User: The target is an ArsR/SmtB family transcription factor from Actinomycetes.

Target sequence: MQLAAAADTFAMLASPARLHLMWRMSAGRCDVGQLAAHVGLSLPTTSQHLSKLRLAGVVSARREGRHSYYTVDDPHVLSLVEQIFEHIAP

Starting minibinder: SSYSDDEIKELVKKIVEEAVDIYGGNPTDDEIVIAVFALISVAPSREDILRLAEGMRRLERDEKRDGNPKRARVARRLKRLLRRLAAAQ

Backbone model:
């Protein structure tokens, strides 16, 4: 595994909003409205974070009807998010 | 697998620079946890964690000498948590 991957992983997780989005997605797929409500951000701002995660290959989006649903695809990222939240007080 | 000393040096420097860019010179304890777990995700052995901590110690020294107190402070905090995690293994 390349050291550059650790720095890219940190940059992706360092945003509290992106960290919380990934944590919510780990509990099950969500549309953008559910994710925005969870993190307390506008829909456009939430969509920008999701675009960054999608471009990084961490999440995928799938259209079902009028909604796009987001999931975290990388089990290594899911495991890391869970470990972080075990150390961060709710 | 094991990393070279130069790879460790470059990684710790990059993580500290990114942490200062994103969080400033006084990250919260939770933000320090995020940075440490990103590091150990690619270097999880006790030996690698201790090498990362030593890299942070050297970086702290060099950044203080070079007039970068925010980077030095972040490196010190990452060093301390890395050492604590290594001791817990």

All structures and effects here are computational predictions, with no experiment to confirm them.

The first variant makes binder edits A19G and A35S, where both alanines rest against target F10. What happens?

Expert: The pair is predicted to diminish binding sharply, and no reliable pose emerges. Removing a methyl group and adding a hydroxyl may spoil a nonpolar seat for the target's ring.

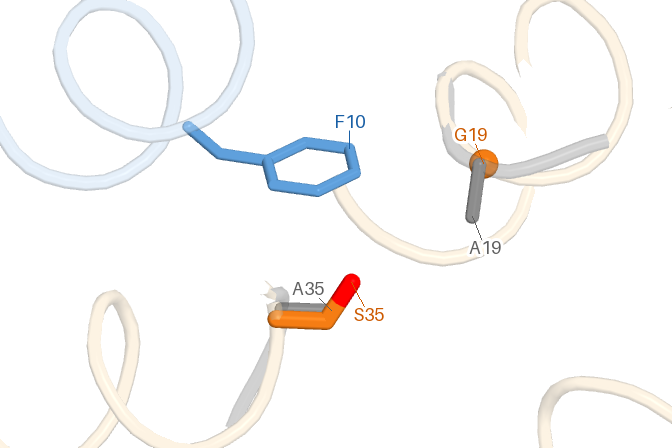
A19G and A35S overlaid on the earlier pose near target F10, with old side chains gray, new ones orange and target residues blue. The close-ups each come from a single predicted structure, whose polar contacts are dashed; the text counts only contacts that most of the models share.

User: What about E7T with I15V? In the binder's first helix, E7 touches target L3, and I15 meets target A7 and F10.

Expert: Predicted binding diminishes, and the binder's placement is uncertain. The shorter valine may cover target F10 less well, though either edit could be responsible.

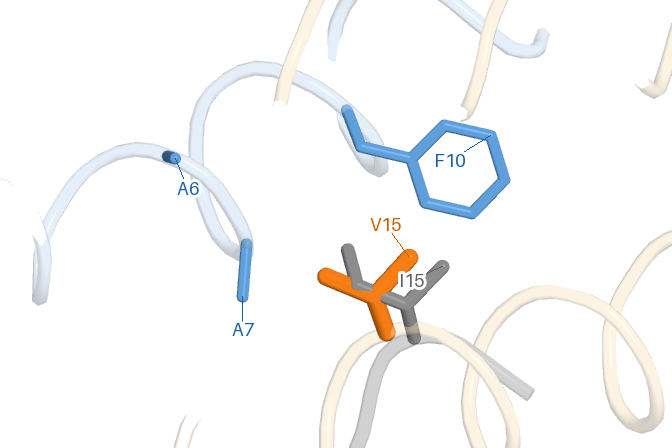
I15V beside target A6, A7 and F10.

User: Next come I22Y, A35T and F37Q. Binder I22 contacts target A14, A35 contacts target F10, and F37 lies across target L80, Q83, I84 and H87.

Expert: These are predicted to diminish binding greatly. Without a dependable pose, crowding near target F10 and a polar glutamine on a largely nonpolar patch are only possible causes.

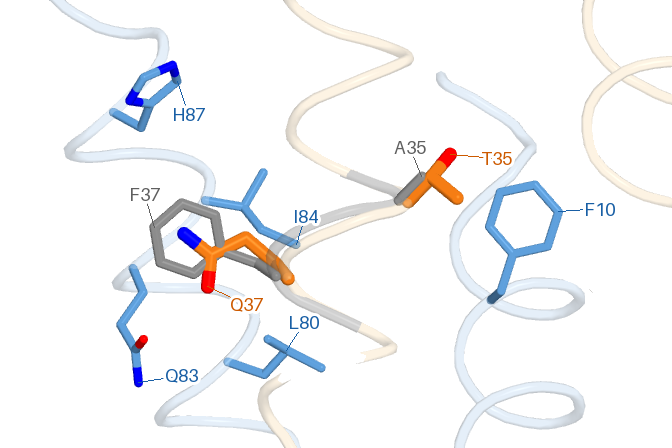
F37Q and A35T with target F10, L80, Q83, I84 and H87.

User: And E7R with A35L, replacing residues that touch target L3 and F10, respectively?

Expert: Expected binding diminishes steeply, with no clear docking arrangement. Leucine may be too bulky for the space beside target F10, although the charge reversal could also matter.

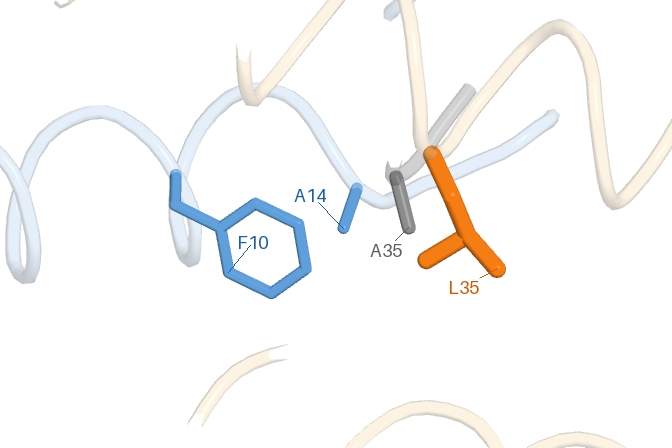
A35L near target F10 and A14.

User: How do E31Q and L85R fare? Neither original residue, in the binder's second and fourth helices, has a steady target contact.

Expert: They are predicted to boost binding, and both carry forward into the running best. Binder R85 hydrogen-bonds to target H87, and binder L11 gains contact with target A6, while Q31 has no steady partner. Arginine's long reach plausibly adds a polar anchor, but its effect is not isolated.

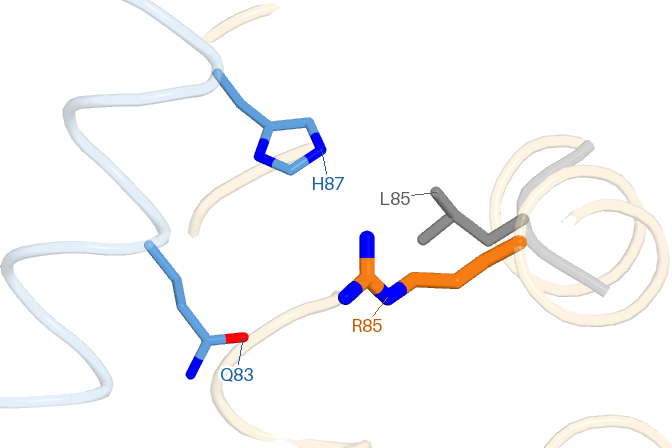
L85R with target Q83 and H87.

User: Now F37A and E54D. Binder F37, in the second helix, covers target L80, Q83, I84 and H87; E54, in the third, has no lasting contact.

Expert: Modelled binding is greatly diminished. A37 reaches only target I84, and D54 stays uninvolved. Binder L11 and E18 also lose target A6 and A7, respectively. Removing the ring probably leaves this patch poorly covered in this design.

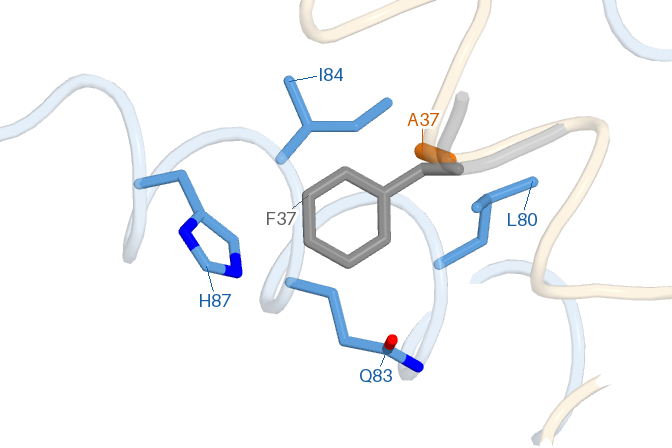
F37A facing target L80, Q83, I84 and H87.

User: What of E18F, Y23L and V42A? E18 touches target A7 and F10, Y23 target F10 and A14, and V42 target M1, L3 and A6.

Expert: Together they are predicted to diminish binding severely. Several parts of the contact face change at once, and there is no trustworthy pose to show which matters.

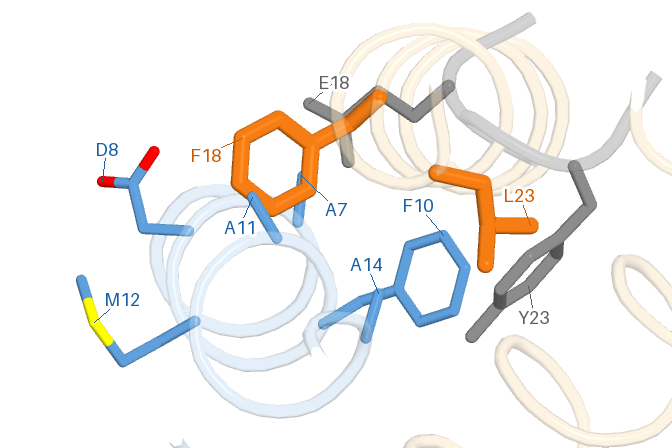
E18F and Y23L overlaid on the earlier pose, near target A7, F10, A11 and A14.

User: Another variant combines A19S, Y23S and A35R. All the old residues border target F10, and Y23 also meets target A14.

Expert: Binding is expected to diminish greatly, and the complex is left unresolved. A large, charged arginine seems a poor fit beside target F10, though the serines may contribute.

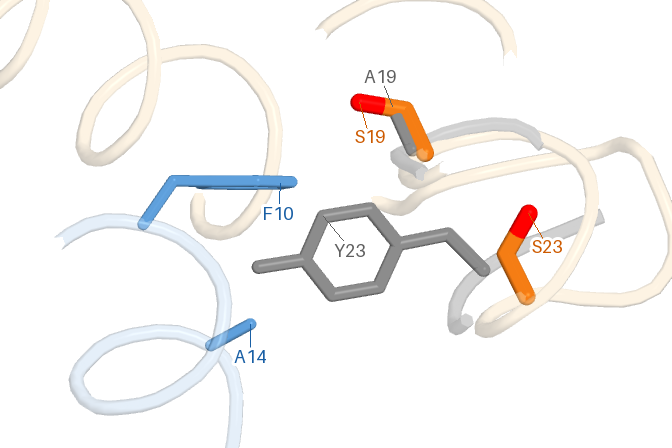
Y23S and A19S superimposed on the earlier pose by target F10 and A14.

User: And Y3R, I15A and I34R? Binder Y3, in a loop, touches target L3; I15 meets target A7 and F10; I34 meets target F10, L13 and L19.

Expert: The prediction is much diminished binding, with no settled pose. Trimming one isoleucine and putting a charge in place of the other likely disrupts the hydrophobic cluster around target F10.

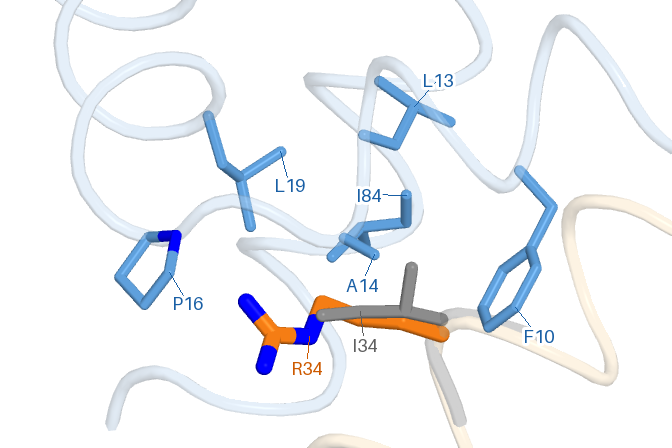
I34R overlaid on the earlier pose, among target F10, L13, L19 and I84.

User: Consider A19P, D30S and I34V. A19 sits against target F10, D30 against target I88, and I34 against target F10, L13 and L19.

Expert: This combination is predicted to diminish binding heavily and yields no reliable placement. Proline may distort the binder's first helix, since it lacks the backbone hydrogen needed for helical hydrogen bonding.

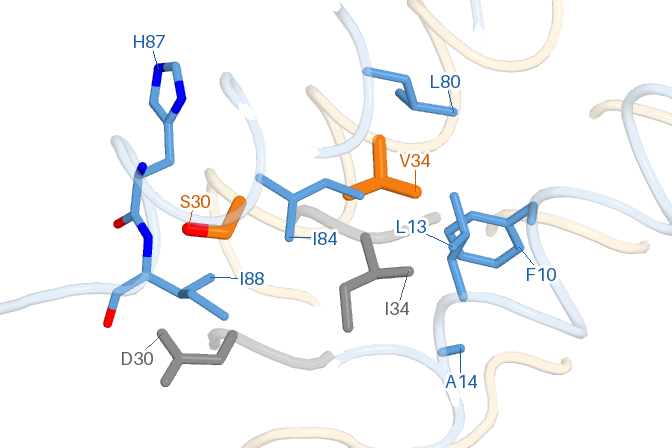
I34V and D30S near target F10, L13, I84 and I88.

User: What follows from I15V, E18D and A35N? The original residues all contact target F10, with I15 and E18 also reaching target A7.

Expert: Computed binding diminishes sharply, leaving the new contacts unknown. Shorter side chains on the first helix and a polar amide at 35 could each unsettle the packing around target F10.

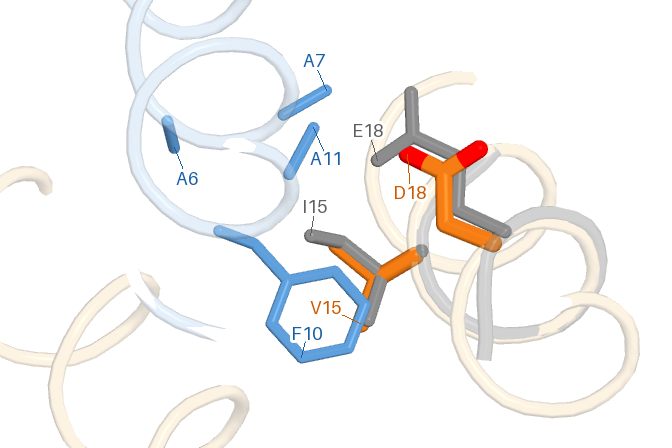
E18D and I15V placed on the earlier pose beside target A6, A7, F10 and A11.

User: How about Y3L, E7D and F37A? Binder Y3 and E7 touch target L3, while F37 spans target L80, Q83, I84 and H87.

Expert: They are predicted to diminish binding by a wide margin. Binder D7 keeps target L3, but the new leucine only grazes it. A37 retains just target I84, and binder I15 loses target A7. Thinner packing on both target helices is a likely cause.

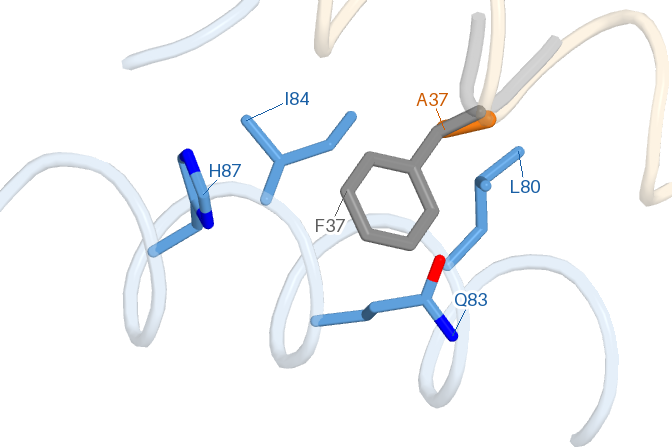
F37A alongside target L80, Q83, I84 and H87.

User: Next are E7R, E18Q and F37V. E7 meets target L3, E18 target A7 and F10, and F37 that same patch around target I84.

Expert: Predicted binding is essentially unchanged, so the running best stays. R7 has no steady contact, Q18 adds a hydrogen bond to target A7's backbone, and V37 keeps target L80, Q83 and I84. Binder A38 and S41 pick up target T9 and L80, respectively, and R85 hydrogen-bonds to target Q83. Gains and losses may cancel.

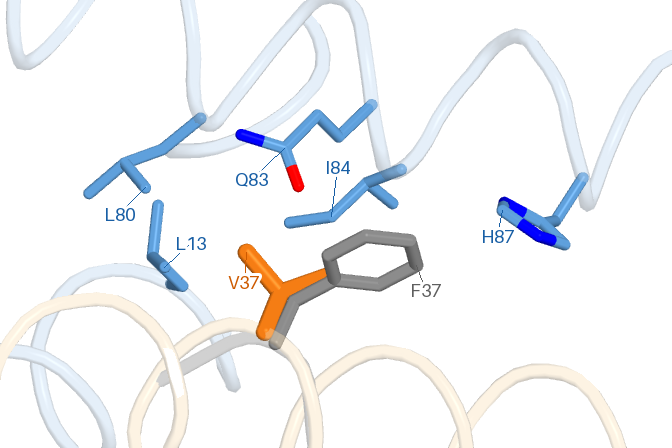
F37V with target L13, L80, Q83, I84 and H87.

User: What if those positions, with the same original contacts, take E7D, E18G and F37A?

Expert: That is predicted to diminish binding. D7 still touches target L3, G18 hardly reaches target F10, and A37 meets only target I84. Binder R85 now packs against target H87, perhaps partly offsetting the lost surface.

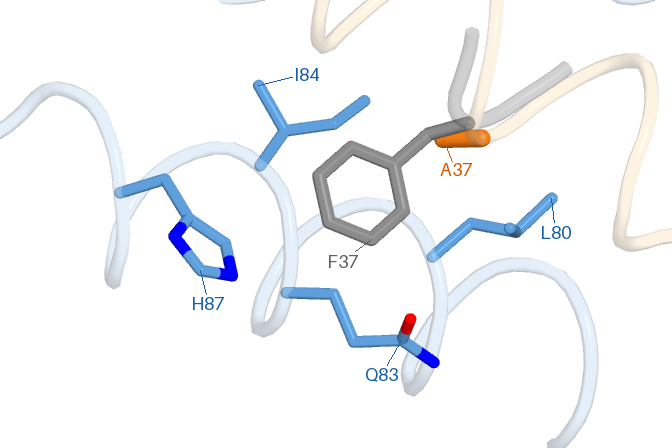
F37A opposite target L80, Q83, I84 and H87.

User: And Y23S, V33I and I34V? Y23 touches target F10 and A14, V33 just brushes target H87 and I88, and I34 contacts target F10, L13 and L19.

Expert: These are predicted to boost binding greatly, and all join the running best. I33 packs against target H87 and I88, V34 adds target I84, and S23 has no steady contact. Binder E18 trades target A7 for A11, I22 gains target F10, and Q31 hydrogen-bonds to target A14's backbone. Binder L11 and F37 lose target A6 and L80, respectively.

Isoleucine's extra carbon may help seat the second helix, though no edit is isolated. Y23S and I34V also appear in earlier losing variants, so the accompanying edits evidently matter.

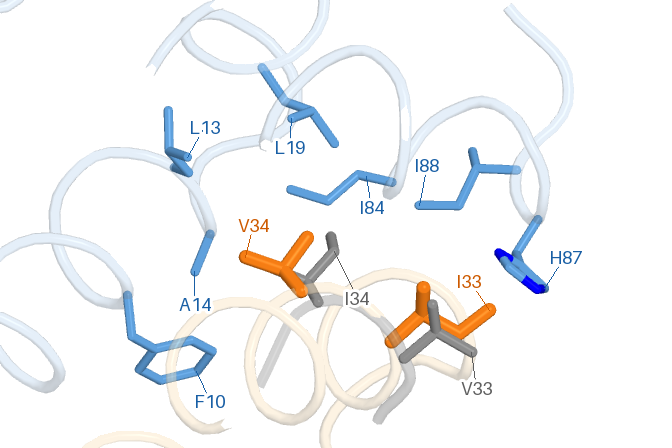
I34V and V33I among target F10, L13, L19, I84, H87 and I88.

User: What about Y3L, L11A and F37A? Binder Y3 and L11 touch target L3, and F37 now contacts target Q83, I84 and H87.

Expert: A boost in binding is predicted, making this the running best. Binder L3 and A11 both keep target L3, while A37 holds only target I84. Binder K14 gains a hydrogen bond to target A4's backbone, and A38 gains target A6 and T9. Binder Q31 loses its hydrogen bond, and V42 loses target A6.

F37A accompanies losses earlier. With I33 and V34 now covering that patch, the ring may be dispensable, and smaller side chains may let the helices settle closer.

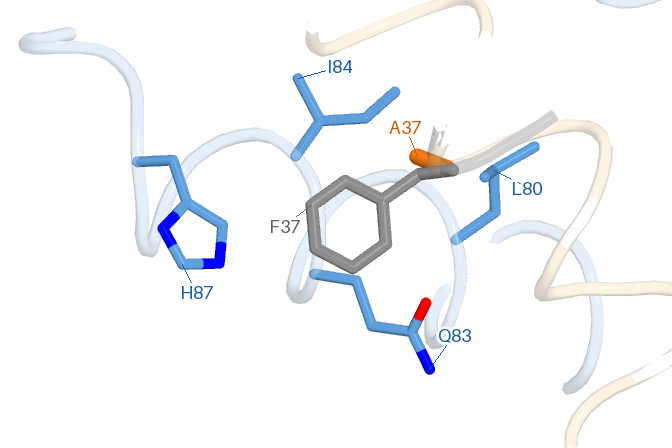
F37A next to target L80, Q83, I84 and H87.

User: Which design is best overall?

Expert: That last variant, which is predicted to boost binding greatly over the start. It carries Y3L, L11A, Y23S, E31Q, V33I, I34V, F37A and L85R.

Final sequence: SSLSDDEIKEAVKKIVEEAVDISGGNPTDDQIIVAVAALISVAPSREDILRLAEGMRRLERDEKRDGNPKRARVARRLKRLLRRRAAAQ

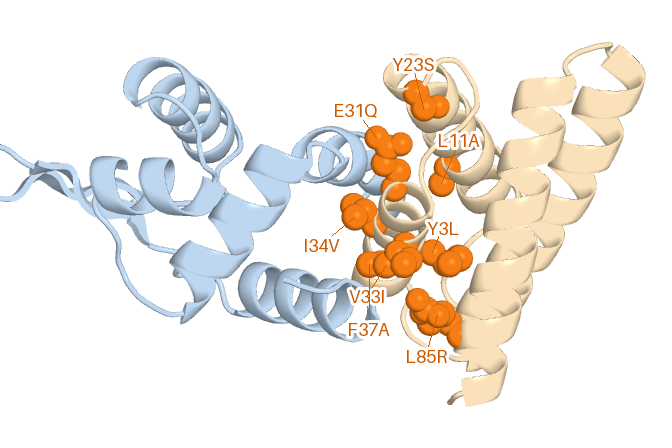
The final complex, with the target pale blue, the binder pale orange and side chains differing from the start as orange spheres.

User: What does this target want from a binder?

Expert: The predictions favor a snug, mostly nonpolar cradle for target F10, formed by binder I15, A19, I22, V34, A35 and A38, with the long E18 alongside. They favor aliphatic residues at binder 33 and 34 against target I84, H87 and I88, and arginine at 85 reaching target H87. Modest nonpolar side chains at binder 3, 11 and 42 suit target L3. Alanine at binder 37 is favored only in a design that also has I33, V34 and smaller residues at 3 and 11.

Since the edits come in groups, the cautions are inferences: avoid replacing binder A19 or A35, shortening I15, or putting a charge at 34.